Side-chain replacements in a minibinder for an AraC family ligand-binding domain

The target was an AraC family ligand-binding domain protein from Gammaproteobacteria, and the sequence used may represent one domain of a larger protein.

Target sequence: MARRIAVRPLYSMLFYQTMGIRNSSMKFTDQALSHNLVAYAKDYPHGTVEAEHSHRCAQLLHSLSGVIRIETAQGSWVIPPSKGMWIPAGVPHSLHISGAVKVRTLFVDPLARADLPNRCTVVDISLLLKALIVEAINVPLERPIGSRDERIIELILDELRRLKGLSFYAPTPTSADLKQLCHDISQRIA

The binder was a helical miniprotein of 90 residues.

Starting binder sequence: SDEEMVERLRAFLQKLAALGPNSIMSPEDVARMRAEGEELLRRMVAADGKTVSEEDLAEFRRRIARYGDDITALQFGMVFMSMLDELLDR

Computed backbone of the complex, before any changes:
């Protein structure tokens, strides 16, 4: 029990590093559609831009550190480590990284629960959900009924159903939209 | 020793990573990595002063088999790590 605590985090870290999770831009979207939820970890250096993309699964985007700006057709959101961004299935989005960022994301089968959010929304990440996200990096796709791994995934899915719509967020215009508005206000002379 | 077990685990994971983490494993690679995984489970659990039963190894095989023909190296590695964690936690 206590004598093994330091070794187990080492084994998980070794798995994460060796399997190239932080070095892969590969999507786990098809796997989530078959297995309810897949967790993914990637570390980004300052200034990284992840080009616009979409996928068939929904996503809860979260970072352990650093700030992510997410661009969509509906607007731009700035996500600090205490928050996450829910992105419904099929919504195109890009990521713009400020500072070194440790992204921890969930790809979620939109059919895994009936009441998952259906719009882009910024959410609070509870301490429980944050710990579950980190743990999920090591959870296999196939989980026996009643196993600890299945219960972790099921609890995450239940926490995702409790995500509230954004009572405090207001999306900003995209960078292009904002730049255009500022130019219009300043009375551009043709 | 703990250092030896870390190095054995590293070598095992490196073999999986070399297959391409998101590539579907061939049946031959599944069989090879399953046999290596069973041996590694026995060694790492024994280093913790415990034993791995044939029922435990059957569970490992069953978890792998649930993916049918479509297991990736990453999924395989996740199953192995999950099984190891459970056996060490007993």
């Amino acid at each position: 029990m206590a004598r093994r605590i330091a070794v187990r985090p080492l084994y998980s870290m070794l798995f994460y590093q060796t399997m190239g999770i932080r070095n892969s831009s590969m999507k786990f979207t098809d796997q989530a559609l078959s297995h309810n939820l897949v967790a993914y970890a990637k570390d980004y250096p300052h200034g990284t831009v992840e080009a616009e993309h979409s996928h068939r699964c929904a996503q809860l985007l979260h970072s352990l550190s650093g700030v992510i700006r997410i661009e969509t057709a509906q607007g731009s959101w700035v996500i600090p480590p205490s928050k996450g961004m829910w992105i419904p299935a099929g919504v195109p989005h890009s990521l713009h990284i400020s500072g070194a960022v440790k992204v921890r994301t969930l790809f979620v089968d939109p059919l895994a629960r009936a009441d998952l959010p259906n719009r882009c929304t910024v959410v609070d990440i509870s301490l429980l959900l944050k710990a579950l996200i980190v743990e999920a990096i090591n959870v296999p796709l196939e989980r026996p009924i009643g196993s600890r791994d299945e219960r972790i995934i099921e609890l995450i899915l239940d926490e995702l159903r409790r995500l509230k719509g954004l009572s405090f967020y207001a999306p900003t215009p995209t960078s292009a939209d904002l730049k255009q508005l500022c130019h219009d206000i300043s009375q551009r002379i043709a | 020793s703990d250092e030896e077990m870390v190095e054995r685990l590293r070598a095992f994971l490196q073999k999986l990573a070399a297959l391409g983490p998101n590539s579907i494993m061939s049946p031959e690679d599944v069989a090879r990595m399953r046999a290596e995984g069973e041996e590694l489970l026995r060694r790492m659990v024994a280093a913790d002063g415990k034993t791995v039963s044939e029922e435990d190894l059957a569970e490992f095989r069953r978890r792998i088999a649930r993916y049918g023909d479509d297991i990736t190296a990453l999924q395989f590695g996740m199953v192995f790590m999950s099984m190891l964690d459970e056996l060490l936690d007993r």

The site lay along the target's N-terminal helical stretch, from Val7 to Met19, and took in neighbouring loops around Arg56, Ala89 and Pro110 to Arg119. All structures and effects on binding described here were predicted by computer, and none was measured at the bench. Each round altered the incumbent, the best design up to that point. The first incumbent was the starting binder, which could not be placed reliably on the target.

Round 1. D89E left computed binding about where it was. The replacement lengthened an acidic side chain in binder helix 4 by one methylene while keeping its charge. Neither version had a dependable position on the target, so there were no contacts to compare, and the starting design stayed.

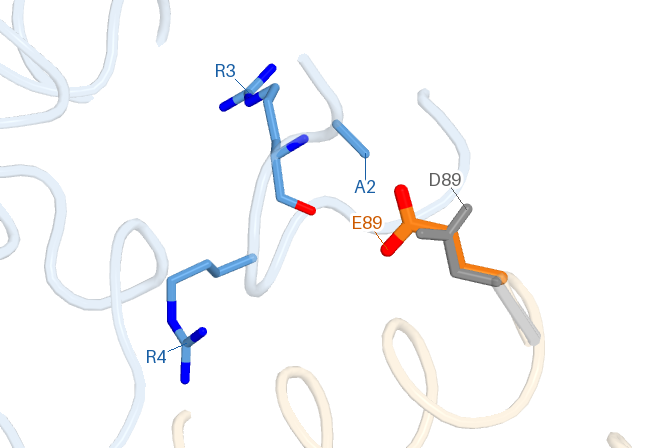
D89E with the old binder laid onto the new pose, showing the old side chain in gray, the new one in orange and target Ala2, Arg3 and Arg4 in blue. In every panel, a dashed line is a polar contact in that particular model; a bond that most other predictions lack is treated as absent in the text.

Round 2. Q75E+V79I made no appreciable difference to computed binding. Both replacements were in helix 4, one turning an amide into an acid and the other enlarging a branched hydrophobic residue. The binder's placement remained uncertain, and the pair was dropped.

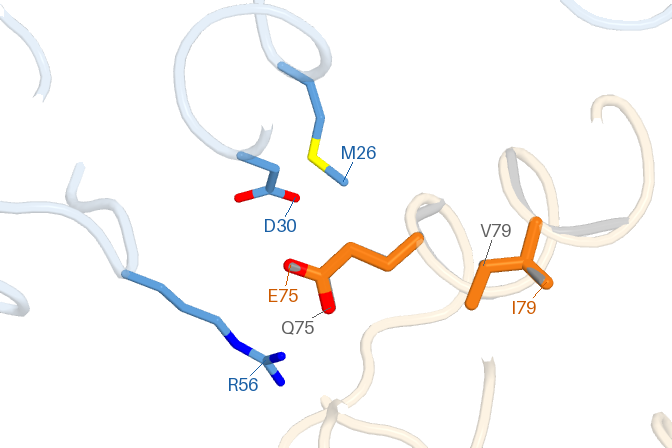
Q75E+V79I, with the old binder overlaid on the new pose and target Met26, Asp30 and Arg56 drawn.

Round 3. With A17K+N22K, computed binding held level. Two lysines, one in helix 1 and one in the following loop, added positive charge without settling the binder into a definite orientation. Neither was kept.

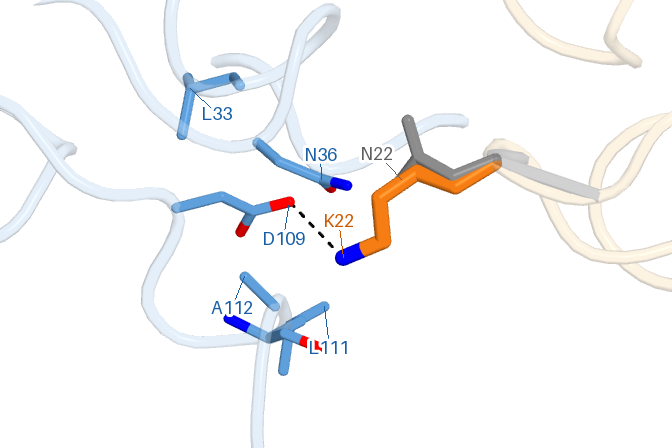
N22K, with the old binder superposed and target Leu33, Asn36, Asp109, Leu111 and Ala112 shown.

Round 4. E59F had essentially no effect on computed binding. An aromatic ring replaced an acid in helix 3, but such a ring needs a surface to bury itself against, and no trustworthy interface emerged. The incumbent stood.

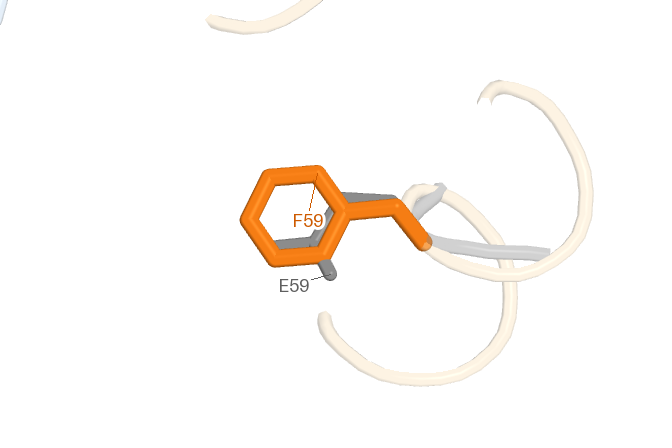
E59F with the old binder overlaid, and no target residue close enough to draw.

Round 5. After R10H, computed binding was much the same. Exchanging a long, charged helix 1 side chain for a shorter, mostly neutral ring left the docking unresolved, and the binder kept Arg10.

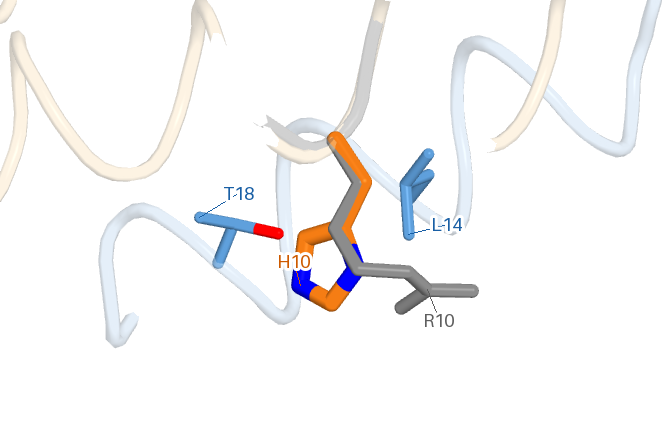
R10H, with the old binder superposed and target Leu14 and Thr18 drawn.

Round 6. D2E+E86D moved computed binding neither up nor down. These replacements lengthened an acid in helix 1 and shortened one in helix 4, preserving the overall charge. The complex was still poorly defined, and both were discarded.

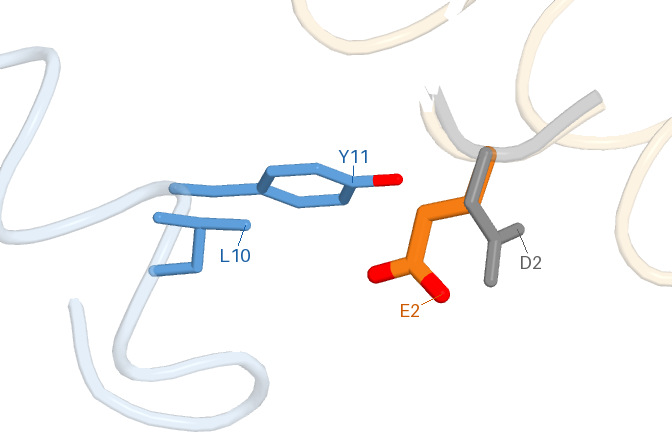
D2E, with the old binder laid onto the new pose beside target Leu10 and Tyr11.

Round 7. R63E+E86D gave about the same computed binding as the incumbent. This time the shorter acid at binder position 86 came with a charge reversal in helix 3. No credible binding mode appeared, so the pair was set aside.

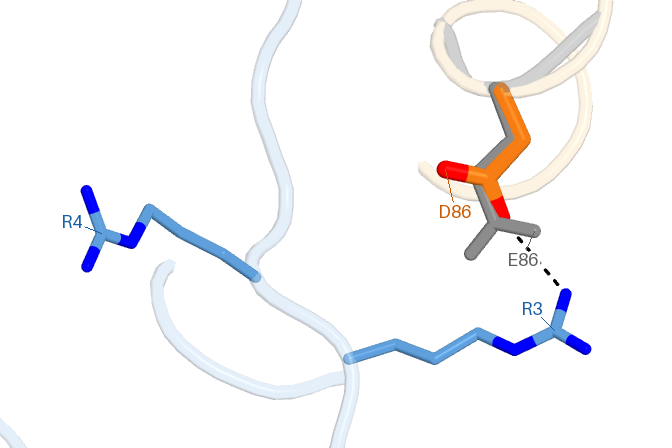
E86D, with the old binder overlaid and target Arg3 and Arg4 shown.

Round 8. For R62L+E86R, computed binding stayed flat. Helix 3 gave up an arginine for leucine, while helix 4 gained one in place of an acid. With the binder still unplaced, neither could be tied to a target contact, and neither was retained.

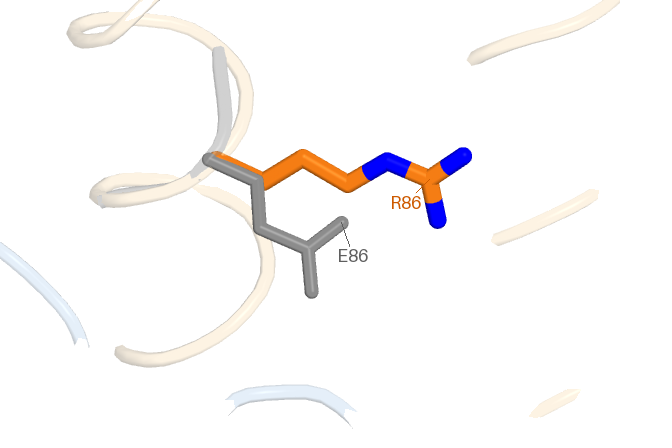
E86R with the old binder superposed, and no target residue within drawing range.

Round 9. M78H left computed binding roughly unchanged. A polar ring replaced a flexible hydrophobic side chain in helix 4. Because neither design docked convincingly, the comparison said little about what this position preferred, and the binder kept Met78.

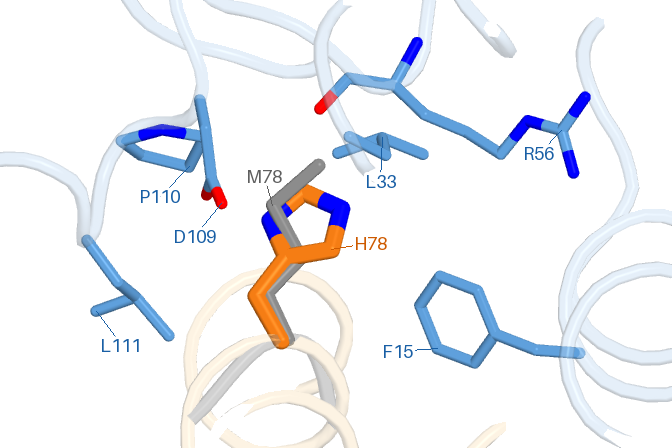
M78H, with the old binder overlaid among target Phe15, Leu33, Arg56, Pro110 and Leu111.

Round 10. D85F sent computed binding up. The binder now had a well-defined position, with its new helix 4 phenylalanine lying against target Arg8, Tyr11 and Leu111. An aspartate is costly to strip of water, whereas a phenyl ring can bury itself against a tyrosine, a leucine and the aliphatic stem of an arginine. The ring probably supplied an anchor between the target's helix and its Leu111 loop. This design became the incumbent.

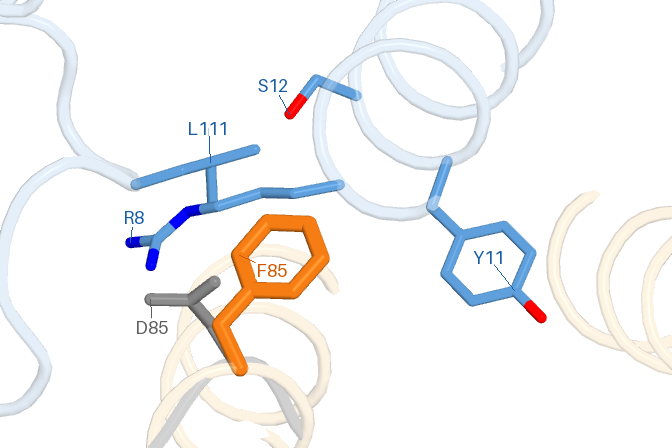
D85F, with the old binder superposed and target Arg8, Tyr11, Ser12 and Leu111 drawn.

Round 11. M78L produced no clear shift in computed binding. Binder Met78 had rested against target Phe15, Pro110 and Leu111, and leucine reached the same residues. This greasy patch apparently accepted either aliphatic side chain, and the incumbent kept its methionine.

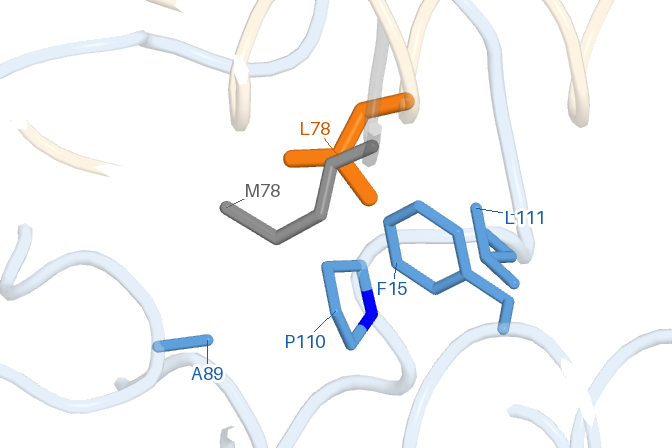
M78L beside target Phe15, Ala89, Pro110 and Leu111.

Round 12. With F85W, computed binding went down. Where phenylalanine had nestled among target Arg8, Tyr11 and Leu111, tryptophan left the binder without a reliable placement again. The larger indole may have been too bulky or the wrong shape for that space. Taken with the original aspartate, this suggested a need for a nonpolar ring of limited size, and Phe85 stayed.

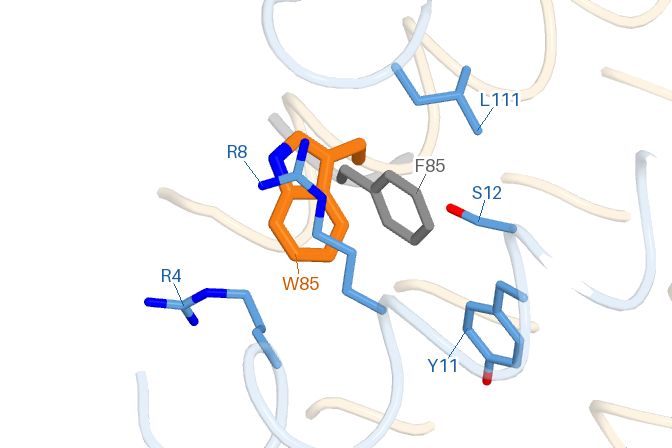
F85W with target Arg4, Arg8, Tyr11, Ser12 and Leu111.

Round 13. Computed binding went up with E86R. Binder Glu86 had only grazed target Ala114, while the arginine lay properly against it, plausibly using its long aliphatic stem. Elsewhere, binder Tyr67 lost contact with target Asn118, and binder Lys50 came near the like-charged target Arg4, neither of which explained a gain. The same replacement had shown no benefit alongside R62L in round 8, perhaps because there was then no anchored interface to extend. Arg86 was carried forward.

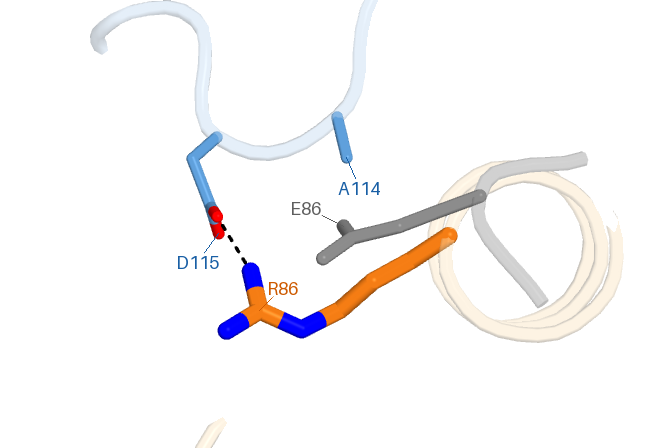
E86R next to target Ala114 and Asp115.

Round 14. D2W+M5A brought computed binding down. In helix 1, the tryptophan traded the aspartate's faint contact with target Arg3 for a place against target Leu10, while position 5 merely brushed target Tyr11 as either methionine or alanine. Binder Arg86 also came away from target Ala114. That loss, or the removal of an acid near Arg3, may have outweighed the new hydrophobic contact. The two replacements could not be separated, and both were rejected.

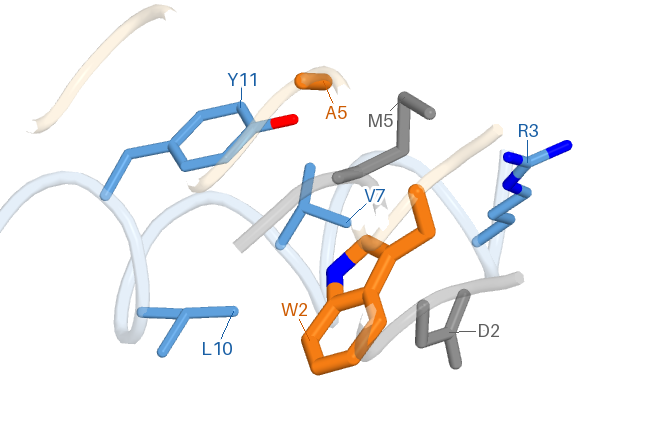
D2W+M5A with target Arg3, Val7, Leu10 and Tyr11.

Round 15. R66D+S82P drove computed binding up by a large margin. In helix 4, Ser82 had scarcely reached target Leu111, Arg113 and Ala114, and proline fitted against all three. Proline often strains a helix, but here its compact nonpolar ring seemed to suit the opposing loop. In helix 3, Asp66 kept the arginine's glancing contact with target Asn118 and added one with Arg119, where a negative charge was presumably more welcome than a positive one. Binder Arg63 also gained a hydrogen bond to the backbone of target Ala114 and a contact with Asp115. The pair entered the incumbent together, with their individual shares unknown.

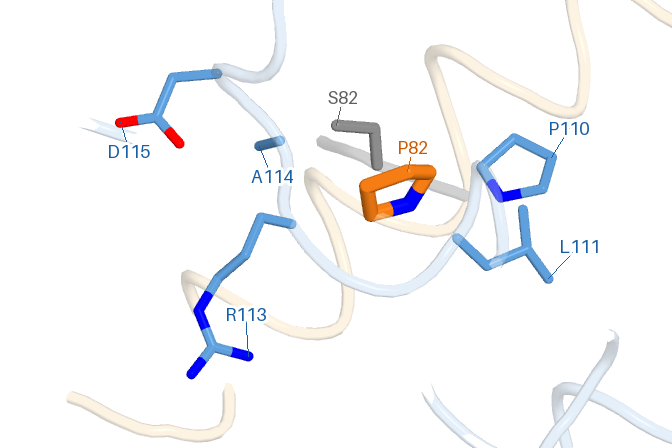
S82P beside target Pro110, Leu111, Arg113, Ala114 and Asp115.

Round 16. Under N22D+D89E, computed binding went up. The binder's loop residue Asn22 had lacked a consistent partner, whereas aspartate formed a salt bridge with target Arg56. Glu89 preserved the salt bridge that Asp89 had made with target Arg8 but gave up the contact with Arg4. Around them, binder Gln14, Arg63 and Asp66 settled against target Thr18, Asn118 and Arg119, respectively, while binder Leu16 left target Met19 and Arg63 left target Asp115. The new bridge to Arg56 was a plausible source of the gain, although neither replacement was tried alone in this background. Both were kept.

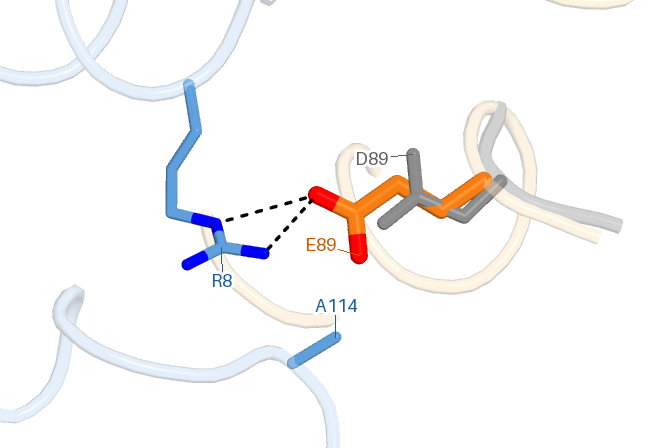
D89E, with the old binder overlaid on the new pose and target Arg8 and Ala114 drawn.

Round 17. R10Q+D22F took computed binding sharply down. Glutamine lay against target Leu14 as the arginine had, but phenylalanine forfeited the salt bridge to target Arg56 and found no lasting partner. The contacts just gained with target Thr18, Asn118 and Arg119 also disappeared. New ones, from binder Arg63 to target Asp115 and the Leu116 backbone and from binder Met78 to target Ala89, evidently did not compensate. The result fitted a preference for an acid at position 22, though R10Q may have contributed. The incumbent was unchanged.

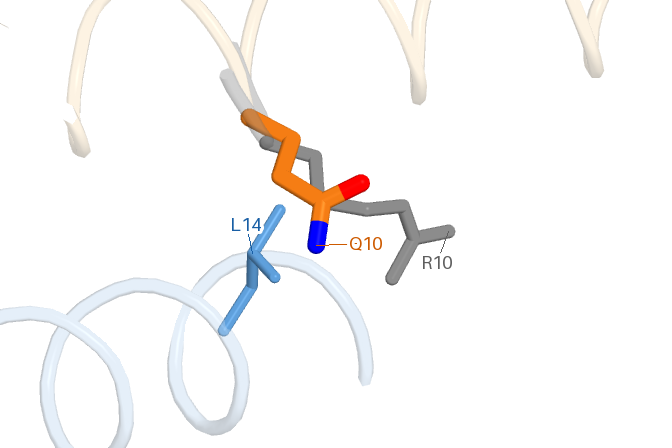
R10Q beside target Leu14.

Round 18. D48F kept computed binding near the incumbent's level. The helix 2 aspartate had skimmed target Ala2 and Arg3, and the phenylalanine instead leaned on Arg4 and Val7. Binder Leu16 regained target Met19, and binder Arg63 hydrogen-bonded to the backbone of target Leu116. The contacts did not explain why these additions brought no advantage, and Asp48 stayed.

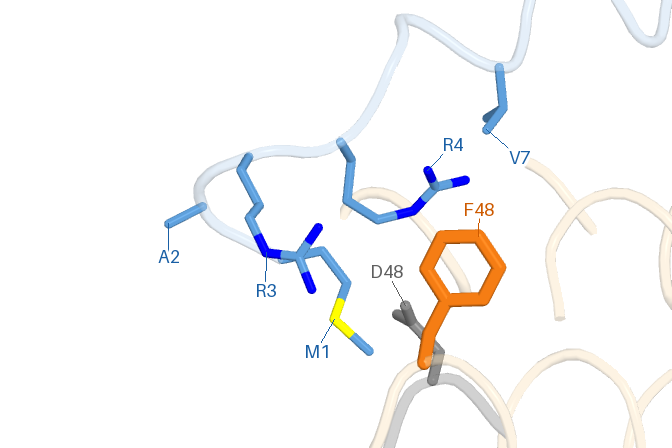
D48F with target Met1, Ala2, Arg3, Arg4 and Val7.

The best design overall was the incumbent from round 16, carrying N22D+R66D+S82P+D85F+E86R+D89E. Its computed binding was far above that of the start, and its interface was predicted with confidence.

Final binder sequence: SDEEMVERLRAFLQKLAALGPDSIMSPEDVARMRAEGEELLRRMVAADGKTVSEEDLAEFRRRIADYGDDITALQFGMVFMPMLFRLLER

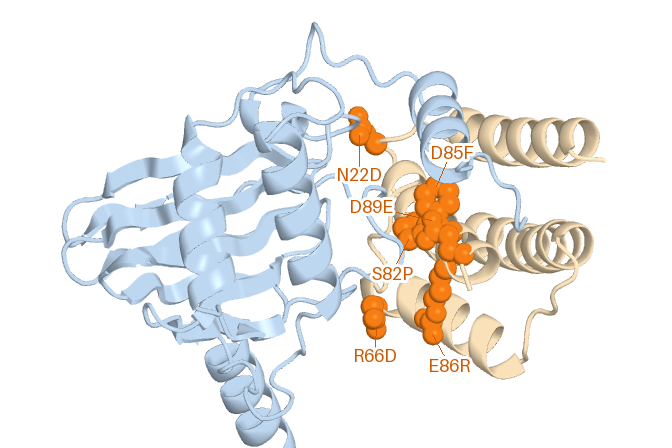
The whole final complex, with the target in pale blue, the binder in pale orange and the side chains that differ from the start as orange spheres.

For this target, the predictions favored a hydrophobic core built on two binder helices. In helix 4, Phe85 sat among target Arg8, Tyr11, Leu111 and Ala114, and it was the replacement that first fixed the binder in place. Met78, for which leucine served about equally, covered target Phe15, Tyr16, Leu33, Pro110 and Leu111. Binder Leu74, Met81 and Leu84 extended this nonpolar face, and the compact Pro82 met target Leu111 and Ala114. From helix 1, Leu9, Leu13 and Ala17 followed the target's helix from Tyr11 to Met19, although only the alanine was ever replaced, and that before the binder had docked.

Around this core, the predictions favored acids facing the target's arginines. In the final model, binder Asp22 paired with target Arg56, Asp66 with Arg119, Glu89 with Arg8 and Asp2 with Arg3, though no round isolated the worth of any one bridge. Binder Arg63 and Asp66 hydrogen-bonded to target Asn118, and binder Gln75 to the backbone of target Ala89. Position 86 was an exception to the acidic pattern, doing better as arginine than glutamate once Phe85 was present, even though it had no steady contact in the final model.

The predictions argued against aspartate or tryptophan at binder position 85, and against the paired replacements that put aromatic rings in place of the acids at positions 2 and 22. An extra ring at position 48 brought no computed gain either. What they favored was a closely fitted nonpolar surface over target Tyr11, Phe15 and Leu111, with negative charge at the rim where the target offered an arginine.